Editing a minibinder against a four helix bundle protein

The target is a four helix bundle protein from Planctomycetaceae, possibly one domain of a longer chain: MAVGDHRDLMVWKKSIDIAKACYQITEAFPRNEQFGLTSQIRRASISVSANISEGKAYGQSRSMLHFLQIAIGSLAELDTHWEIALQLGYISESDCRNMQANLDEVSRMLIAFRQTIASSLI

The starting design is a minibinder of 70 residues: MSEIDKVFEEVQKALDKIEKQFEKNGMDPPSKGFLEDLKEYAEDTKKKNIEALKGYLEFVKELFEYLKNN

Predicted structure:
């Protein structure tokens, strides 16, 4: 097993853990957010994991860079959605900062991974 | 049957396996919502193009193996 495959698996697993937490925490959101903030958070969390997997299916290619970029964008959307949830009082500050720290960790891993792939294509 | 319909059928089969995995332990509300969103994401992805749907199939397969082993 190549080192890249191990890192891909680790970041993917972390993105699944984030999605699980997103679904668990938003279960307690007010019902009027069901098709608003709850839906936006949940959909973005799937997008992170799905786009990591989609990128891997192409191997090291320009398509992979595209899908990894989408995954990074979805993490940025999640970060913003959670900040909004905090300001609306739906999540405690400590839980929000913990979630945002997890999002930042995965984002940094994906950015580094994408840069490695981009360098190999030149 | 078109190739995109064949790939979508494989996605549906993989989602059925995930559903059975969740049902085995009594599907709680967050897991139920997640499953429904996975199904909706599949429908949306099918509308985009076959390449996107093939990528999503790989995701759903990976997810099933993860859930089975964890």
């Amino acid at each position: 097993m190549a080192v890249g495959d191990h890192r891909d698996l680790m970041v993917w697993k972390k993105s699944i853990d984030i999605a699980k937490a997103c679904y668990q925490i938003t279960e307690a959101f007010p019902r009027n957010e069901q098709f608003g903030l709850t839906s936006q958070i949940r959909r973005a969390s799937i997008s992170v994991s799905a786009n990591i997997s989609e990128g891997k299916a192409y191997g090291q290619s320009r398509s992979m860079l595209h899908f990894l970029q989408i995954a990074i964008g979805s993490l940025a959307e999640l970060d913003t959605h959670w900040e909004i949830a905090l300001q609306l009082g739906y999540i405690s500050e400590s839980d929000c900062r913990n979630m945002q720290a997890n999002l930042d960790e995965v984002s940094r891993m994906l950015i580094a991974f994408r840069q490695t792939i981009a360098s190999s294509l030149i | 049957m078109s190739e995109i319909d064949k790939v979508f059928e494989e996605v549906q089969k993989a989602l059925d396996k995930i559903e059975k995995q969740f049902e085995k332990n009594g599907m709680d509300p967050p897991s139920k919502g997640f499953l429904e969103d996975l199904k909706e994401y599949a429908e949306d992805t099918k509308k985009k193009n076959i390449e996107a749907l093939k990528g999503y199939l790989e995701f759903v397969k990976e997810l099933f193996e993860y859930l089975k082993n964890n």

The site lies on the target's helices. Target Trp12, Ile16, Tyr23, Ile46 and Ala50 form a largely nonpolar surface, alongside the small Ser49 and Ser53 and the charged Asp17, Arg43 and Glu54. The binder's second helix lies against target Tyr23, Arg43 and Ile46, and its third against target Trp12 and Ala50. Below, target residues are always called such, and all others belong to the binder.

Every structure and outcome here comes from computation, not from experiment. Each mutant is made from and compared with the current lead, initially the starting design.

The first mutant, Tyr56Val, replaces a third-helix ring that rests on target Ala50. It is predicted to bind worse. Valine only grazes target Glu54, and although new polar contacts form elsewhere, Leu38 and Tyr41 lose packing. The larger side chain may help position these neighbors.

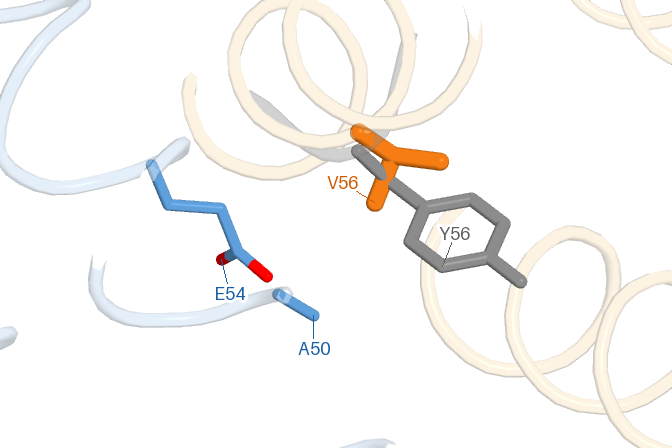
Tyr56Val near target Ala50 and Glu54, with the old side chain gray, the new one orange and target residues blue. Here and below, any dashes link polar atoms that lie close in one sampled model; the text goes by what most predictions agree on, which may be fewer bonds.

Glu58Gln + Phe59Asn alters a glutamate that brushes target Ala57 and a ring seated against target Trp12, Ser49, Ala50 and Ser53. The predicted effect is strongly negative, and no reliable binding arrangement emerges. A small polar amide probably cannot replace the ring, although the two edits are not separated.

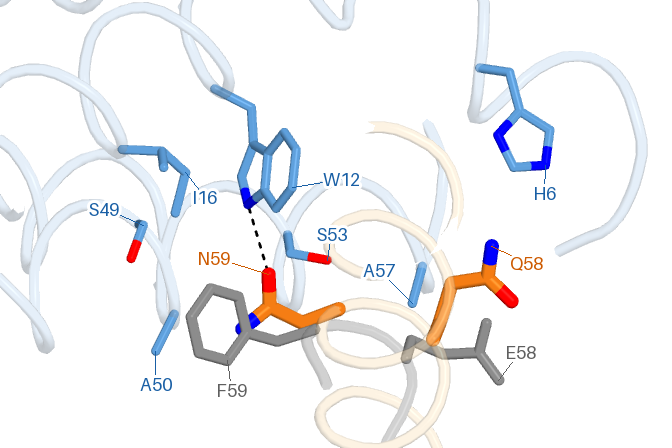
Phe59Asn and Glu58Gln with target Trp12, Ala50, Ser53 and Ala57.

In Leu38Glu + Tyr66Leu, the original leucine touches target Ile46, while the tyrosine lies against target Trp12, Lys13 and Ile16 and hydrogen bonds to target Asp17. The pair is predicted to impair binding severely, leaving the binder's placement uncertain. Either a charge beside a nonpolar surface or the loss of the tyrosine could be responsible.

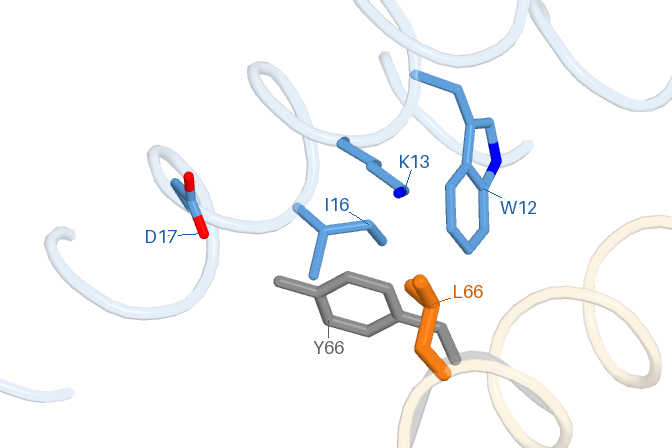
Tyr66Leu, overlaid on the earlier pose, with target Trp12, Lys13, Ile16 and Asp17.

Phe59Trp enlarges the ring that sits between target Trp12 and Ala50. This single edit is computed to be highly unfavorable, and it yields no dependable pose. Aromatic character alone seems insufficient, perhaps because the space cannot accommodate an indole.

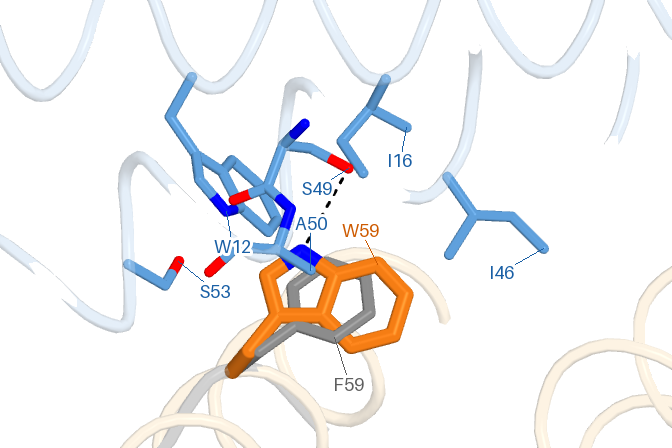
Phe59Trp among target Trp12, Ile46, Ser49, Ala50 and Ser53.

Asp37Pro + Asp44Ala + Phe59Glu + Glu62Asp changes the same ring and three acids. Asp37 hydrogen bonds to target Tyr23, Asp44 pairs with target Arg43, and Glu62 meets target Trp12, Ser53 and Lys56. The mutant is predicted to bind far worse and cannot be placed with confidence. Proline within a helix and a buried charge at position 59 are both plausible causes.

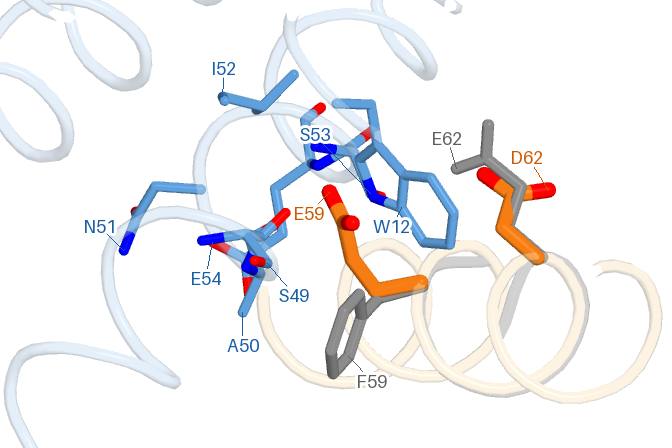
Phe59Glu and Glu62Asp, overlaid on the earlier pose, with target Trp12, Ala50 and Ser53.

Pro29His + Pro30Phe + Gly33Ile + Asp44Tyr remodels the second helix. Pro30 rests on target Tyr23, Gln24 and Glu27, Pro29 and Gly33 make only glancing contact, and Asp44 forms its salt bridge. The set is predicted to be very damaging. His29 hydrogen bonds to target Glu27, and Phe30 and Ile33 meet target Tyr23, but the bridge disappears, along with some packing on target Ile46 and Ala50. The added bulk may lever the helix away from the middle of the site.

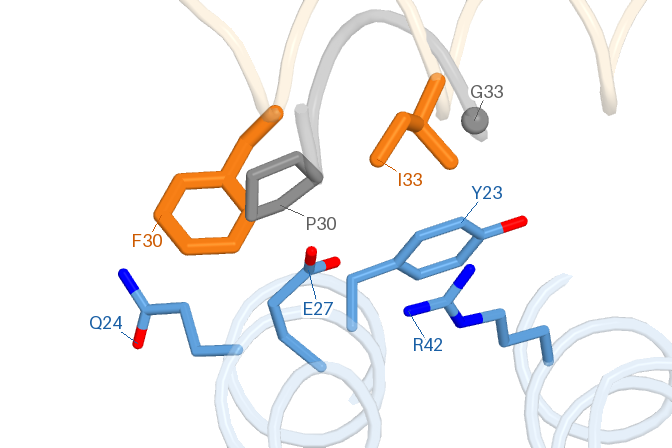
Pro30Phe and Gly33Ile with target Tyr23, Gln24, Glu27 and Arg42.

Phe34Tyr + Tyr56Phe adds a hydroxyl to the ring touching target Tyr23 and Ile46 and removes one from the ring on target Ala50. The predicted effect is strongly negative. With no trustworthy pose, contacts cannot explain it, though burying a hydroxyl at position 34 could be costly.

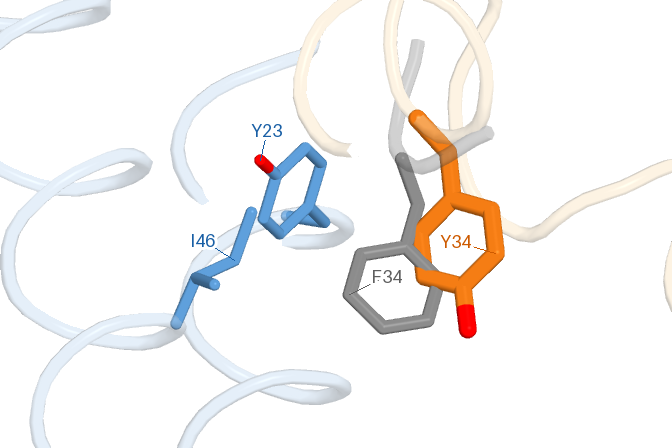
Phe34Tyr, overlaid on the earlier pose, with target Tyr23 and Ile46.

Glu62Gln neutralizes a side chain that leans on target Trp12, hydrogen bonds to target Ser53 and forms a salt bridge with target Lys56. It is predicted to improve binding and becomes the current lead. Glutamine keeps the packing and hydrogen bond without the bridge. A neutral amide may be easier to withdraw from water beside the tryptophan.

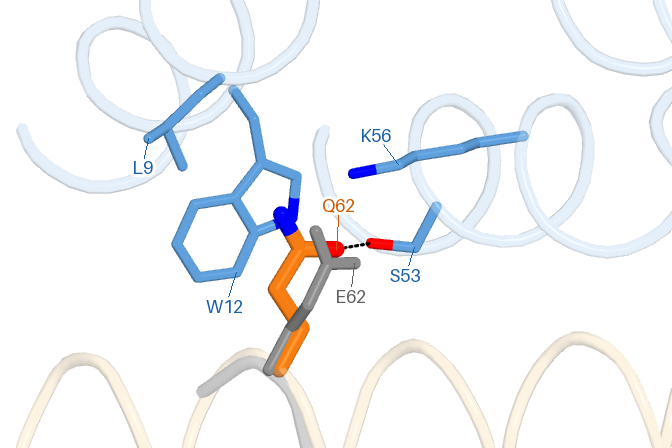
Glu62Gln with target Leu9, Trp12, Ser53 and Lys56.

Pro29Ala + Tyr41Gln + Tyr56Met + Tyr66Trp replaces a peripheral proline and three tyrosines, including Tyr41 on target Arg43, Ile46, Ser47 and Ala50, and Tyr66 on target Trp12, Lys13 and Ile16. It is predicted to bind much worse. The binder moves to another surface, where Trp66 meets target Met64, Phe113 and Ile117. The tyrosines may collectively help specify the original site.

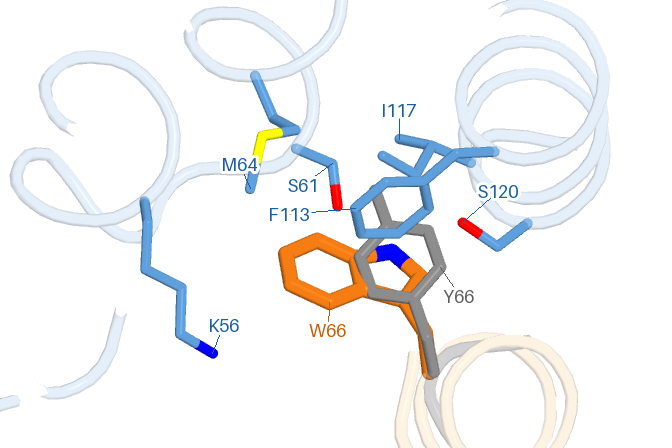
Tyr66Trp near target Met64, Phe113 and Ile117, with the earlier binder overlaid on the mutant's pose.

Asp37Asn + Tyr41Phe + Gly55Ala + Glu58Arg edits the partner of target Tyr23, the ring over target Ile46, and two residues near target Ala57. The combination is computed to be highly unfavorable. Asn37 keeps the hydrogen bond but loses its packing, Phe41 covers less of the target, and Arg58 hardly reaches target Ala57. These losses may outweigh gains such as Ala55 settling against target Glu54, but no single edit can be blamed.

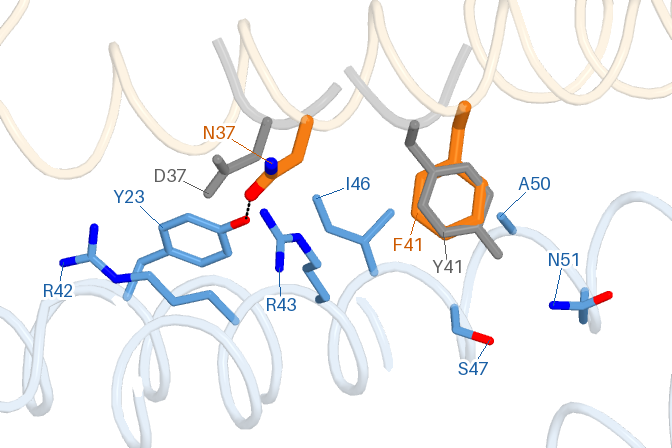
Tyr41Phe and Asp37Asn with target Tyr23, Arg43, Ile46 and Ser47.

Phe34Met + Tyr41Phe + Thr45Lys + Glu51Gln repeats one of those edits in different company. Both old rings touch target Ile46, Thr45 has no consistent partner, and Glu51 packs against and hydrogen bonds to target Tyr58. The mutant is predicted to bind better, and all four edits enter the current lead. Met34 retains target Tyr23 and Ile46, Phe41 lies on target Arg43 and Ile46, and Gln51 keeps only its packing. Lys45 gains a salt bridge to target Glu54, while Phe59 and Leu63 extend their nonpolar contacts. The bridge and closer packing may both contribute.

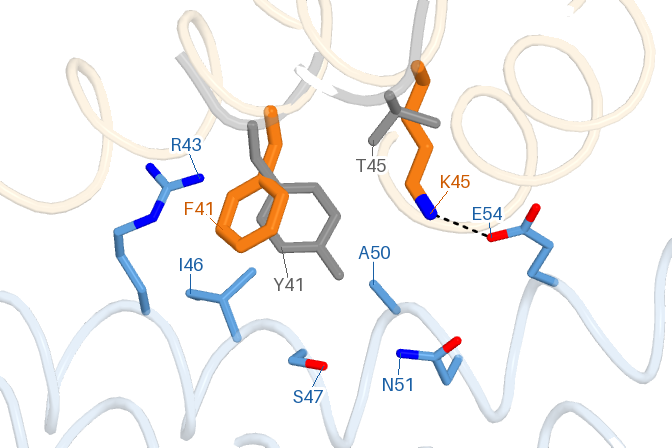
Tyr41Phe and Thr45Lys with target Arg43, Ile46, Ala50 and Glu54.

Asp37Glu + Phe59Val lengthens the acid bonded to target Tyr23 and shrinks the residue that now reaches from target Trp12 to Ile46. It is predicted to impair binding greatly, with no well-defined complex. Valine probably leaves the ring's space underfilled, though the longer acid may also matter.

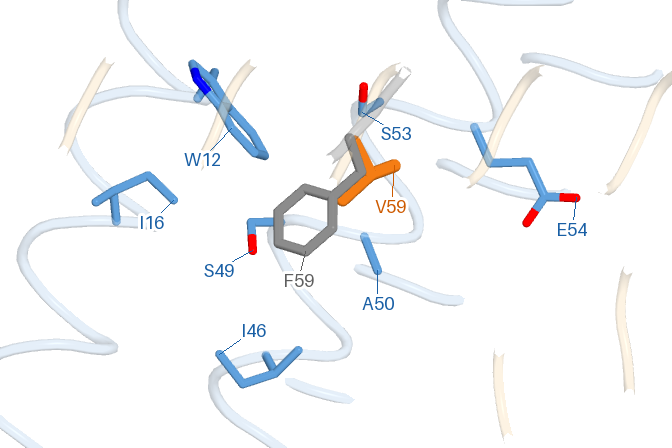
Phe59Val among target Trp12, Ile16, Ile46, Ala50 and Ser53.

Pro30Ala + Gly55Ala replaces the proline on target Tyr23, Gln24 and Glu27 and a glycine that skims target Glu54 and Ala57. The pair is predicted to be advantageous and is carried into the current lead. Ala30 keeps target Tyr23 and Gln24, and the new methyl of Ala55 meets target Glu54 and Tyr58. Alanine favors helices, so steadier helices may add to the benefit of filling a small gap.

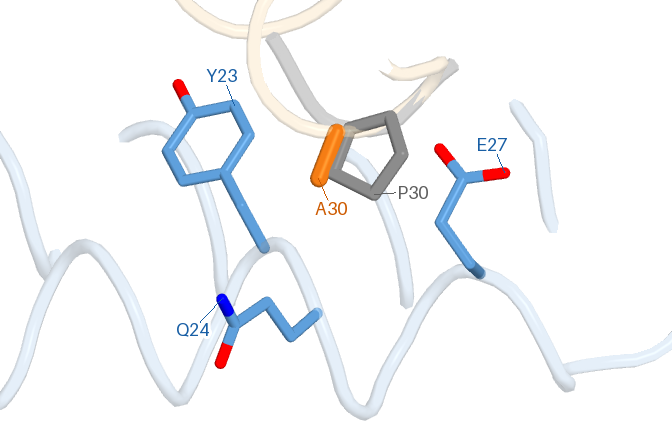
Pro30Ala with target Tyr23, Gln24 and Glu27.

Ala52Leu + Ala55Ser + Gln62Glu + Leu63Phe changes two alanines near target Tyr58, the glutamine bonded to target Ser53, and a leucine on target Trp12 and Ile16. The predicted effect is sharply negative. Ser55 makes little contact, Glu62 lacks the hydrogen bond, and Phe63 reaches target Ile46 as Met34 and Leu38 lose it. The new ring may crowd out the second helix.

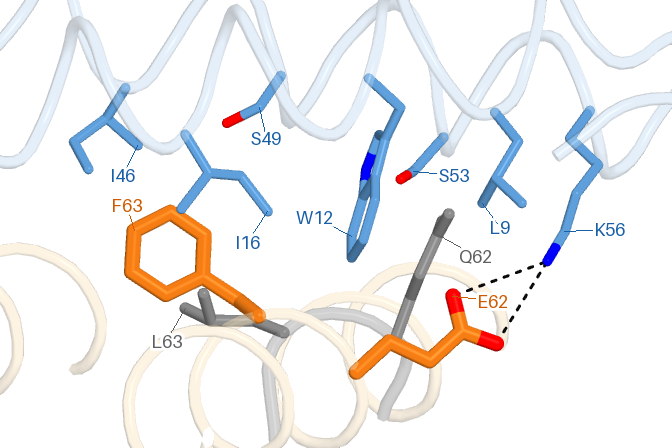
Leu63Phe and Gln62Glu with target Trp12, Ile16, Ile46 and Ser53.

Gln51Pro alters a residue lying against target Tyr58. It is predicted to be tolerated, with essentially no change, and the current lead keeps glutamine. Proline preserves the packing, and the Ala52 backbone gains a hydrogen bond to the same tyrosine. Proline probably fits because this position is near the start of its helix.

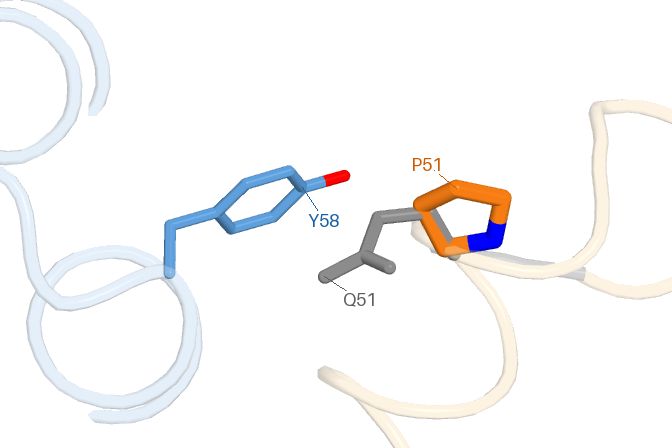
Gln51Pro beside target Tyr58.

Leu38Lys + Tyr56Arg puts positive charges in place of the leucine on target Ile46 and a tyrosine that now only brushes target Glu54. It is predicted to be severely damaging, and no reliable pose results. Lysine likely suits the nonpolar contact poorly, and either edit might disturb the binder's own packing.

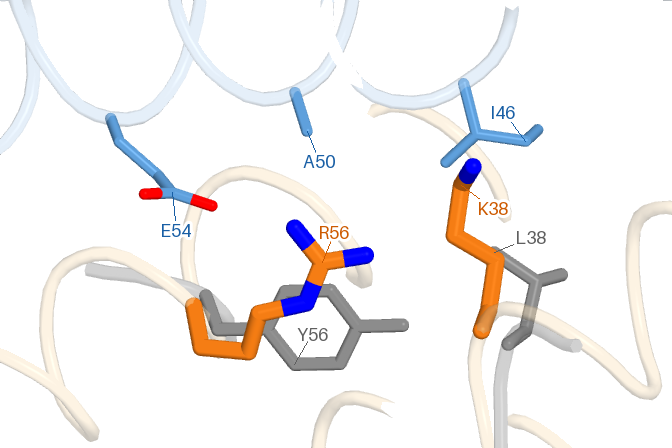
Tyr56Arg and Leu38Lys, overlaid on the earlier pose, with target Ile46, Ala50 and Glu54.

Glu40Arg + Phe59Leu reverses a charge paired with target Arg43 and replaces the ring between target Trp12 and Ile46. The mutant is predicted to bind far worse. Leu59 keeps most of the ring's partners but misses target Ile46, as does Leu38. Arg40 finds no stable partner, and target Arg43 also loses Phe41 and Asp44. Charge repulsion and looser packing are both likely contributors.

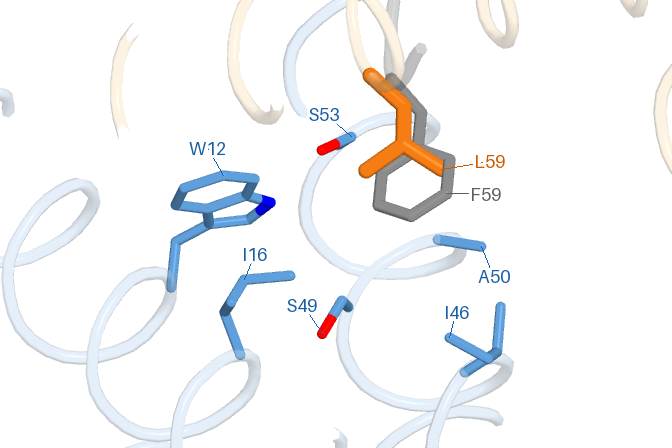
Phe59Leu among target Trp12, Ile46, Ser49, Ala50 and Ser53.

Met34Ser + Tyr66Arg removes a methionine touching target Ala19, Lys20, Tyr23 and Ile46, and the tyrosine that rests by target Trp12 and bonds to target Asp17. It is computed to be very unfavorable. The binder relocates, with Ser34 on target Ala112 and Gln115, and Arg66 near the like charge of target Lys56. Losing nonpolar anchors on both helices probably releases the original site.

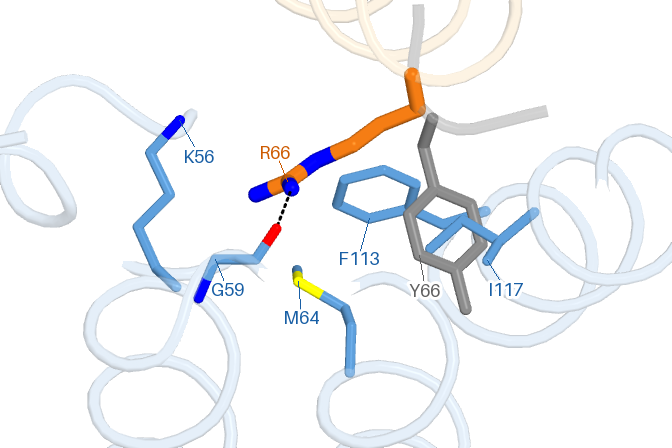
Tyr66Arg near target Lys56, Met64 and Phe113, with the earlier binder overlaid on the mutant's pose.

Pro29Tyr + Asp37Val + Asp44Gln + Phe59Tyr changes a proline near target Glu27, the acids engaging target Tyr23 and Arg43, and the ring beside target Trp12. It is predicted to impair binding greatly, and the pose is unresolved. There may be no room for a hydroxyl at position 59, but losing the acids could matter as much.

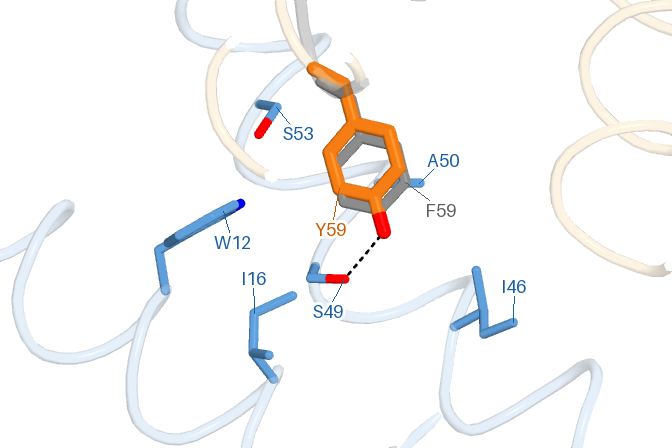
Phe59Tyr among target Trp12, Ile16, Ile46, Ser49 and Ala50.

The best design overall carries Pro30Ala + Phe34Met + Tyr41Phe + Thr45Lys + Glu51Gln + Gly55Ala + Glu62Gln. It has a confidently modelled interface and is predicted to bind far better than the starting design.

Its sequence is: MSEIDKVFEEVQKALDKIEKQFEKNGMDPASKGMLEDLKEFAEDKKKKNIQALKAYLEFVKQLFEYLKNN

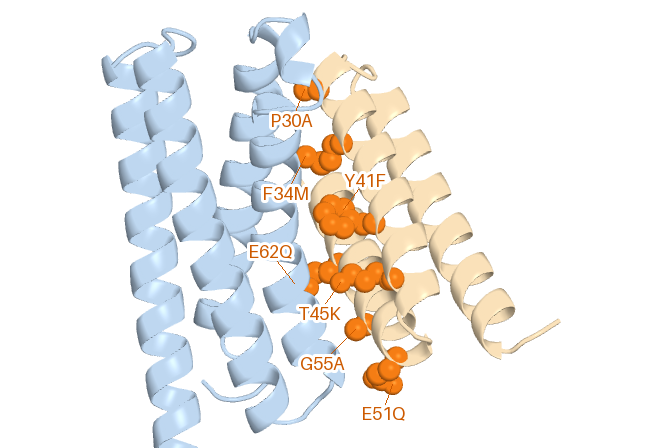
The final complex, with the target pale blue, the binder pale orange and side chains that differ from the start as orange spheres.

Against this target, the predictions favor a closely fitted nonpolar center. Phenylalanine at position 59 spans target Trp12, Ile46, Ser49, Ala50 and Ser53. Every mutant replacing it is predicted to bind far worse, although only tryptophan is tested alone. Leu63 and Tyr66 cover target Trp12 and Ile16, with the tyrosine also bonding to target Asp17, while Met34, Leu38 and Phe41 surround target Ile46.

Around that center, the predictions favor neutral glutamine at 62, tyrosine over valine at 56, and alanines at 30 and 55, judged as a pair. The preferred design also matches the polar rim, with Asp37 for target Tyr23, acids at 40 and 44 for target Arg43, and lysine at 45 for target Glu54. Position 51 accepts glutamine or proline against target Tyr58. Mostly on the evidence of combined edits, the predictions disfavor charged or small polar residues at the nonpolar anchors, extra bulk at 30, 33, 59 or 63, and removal of the acids facing target Arg43.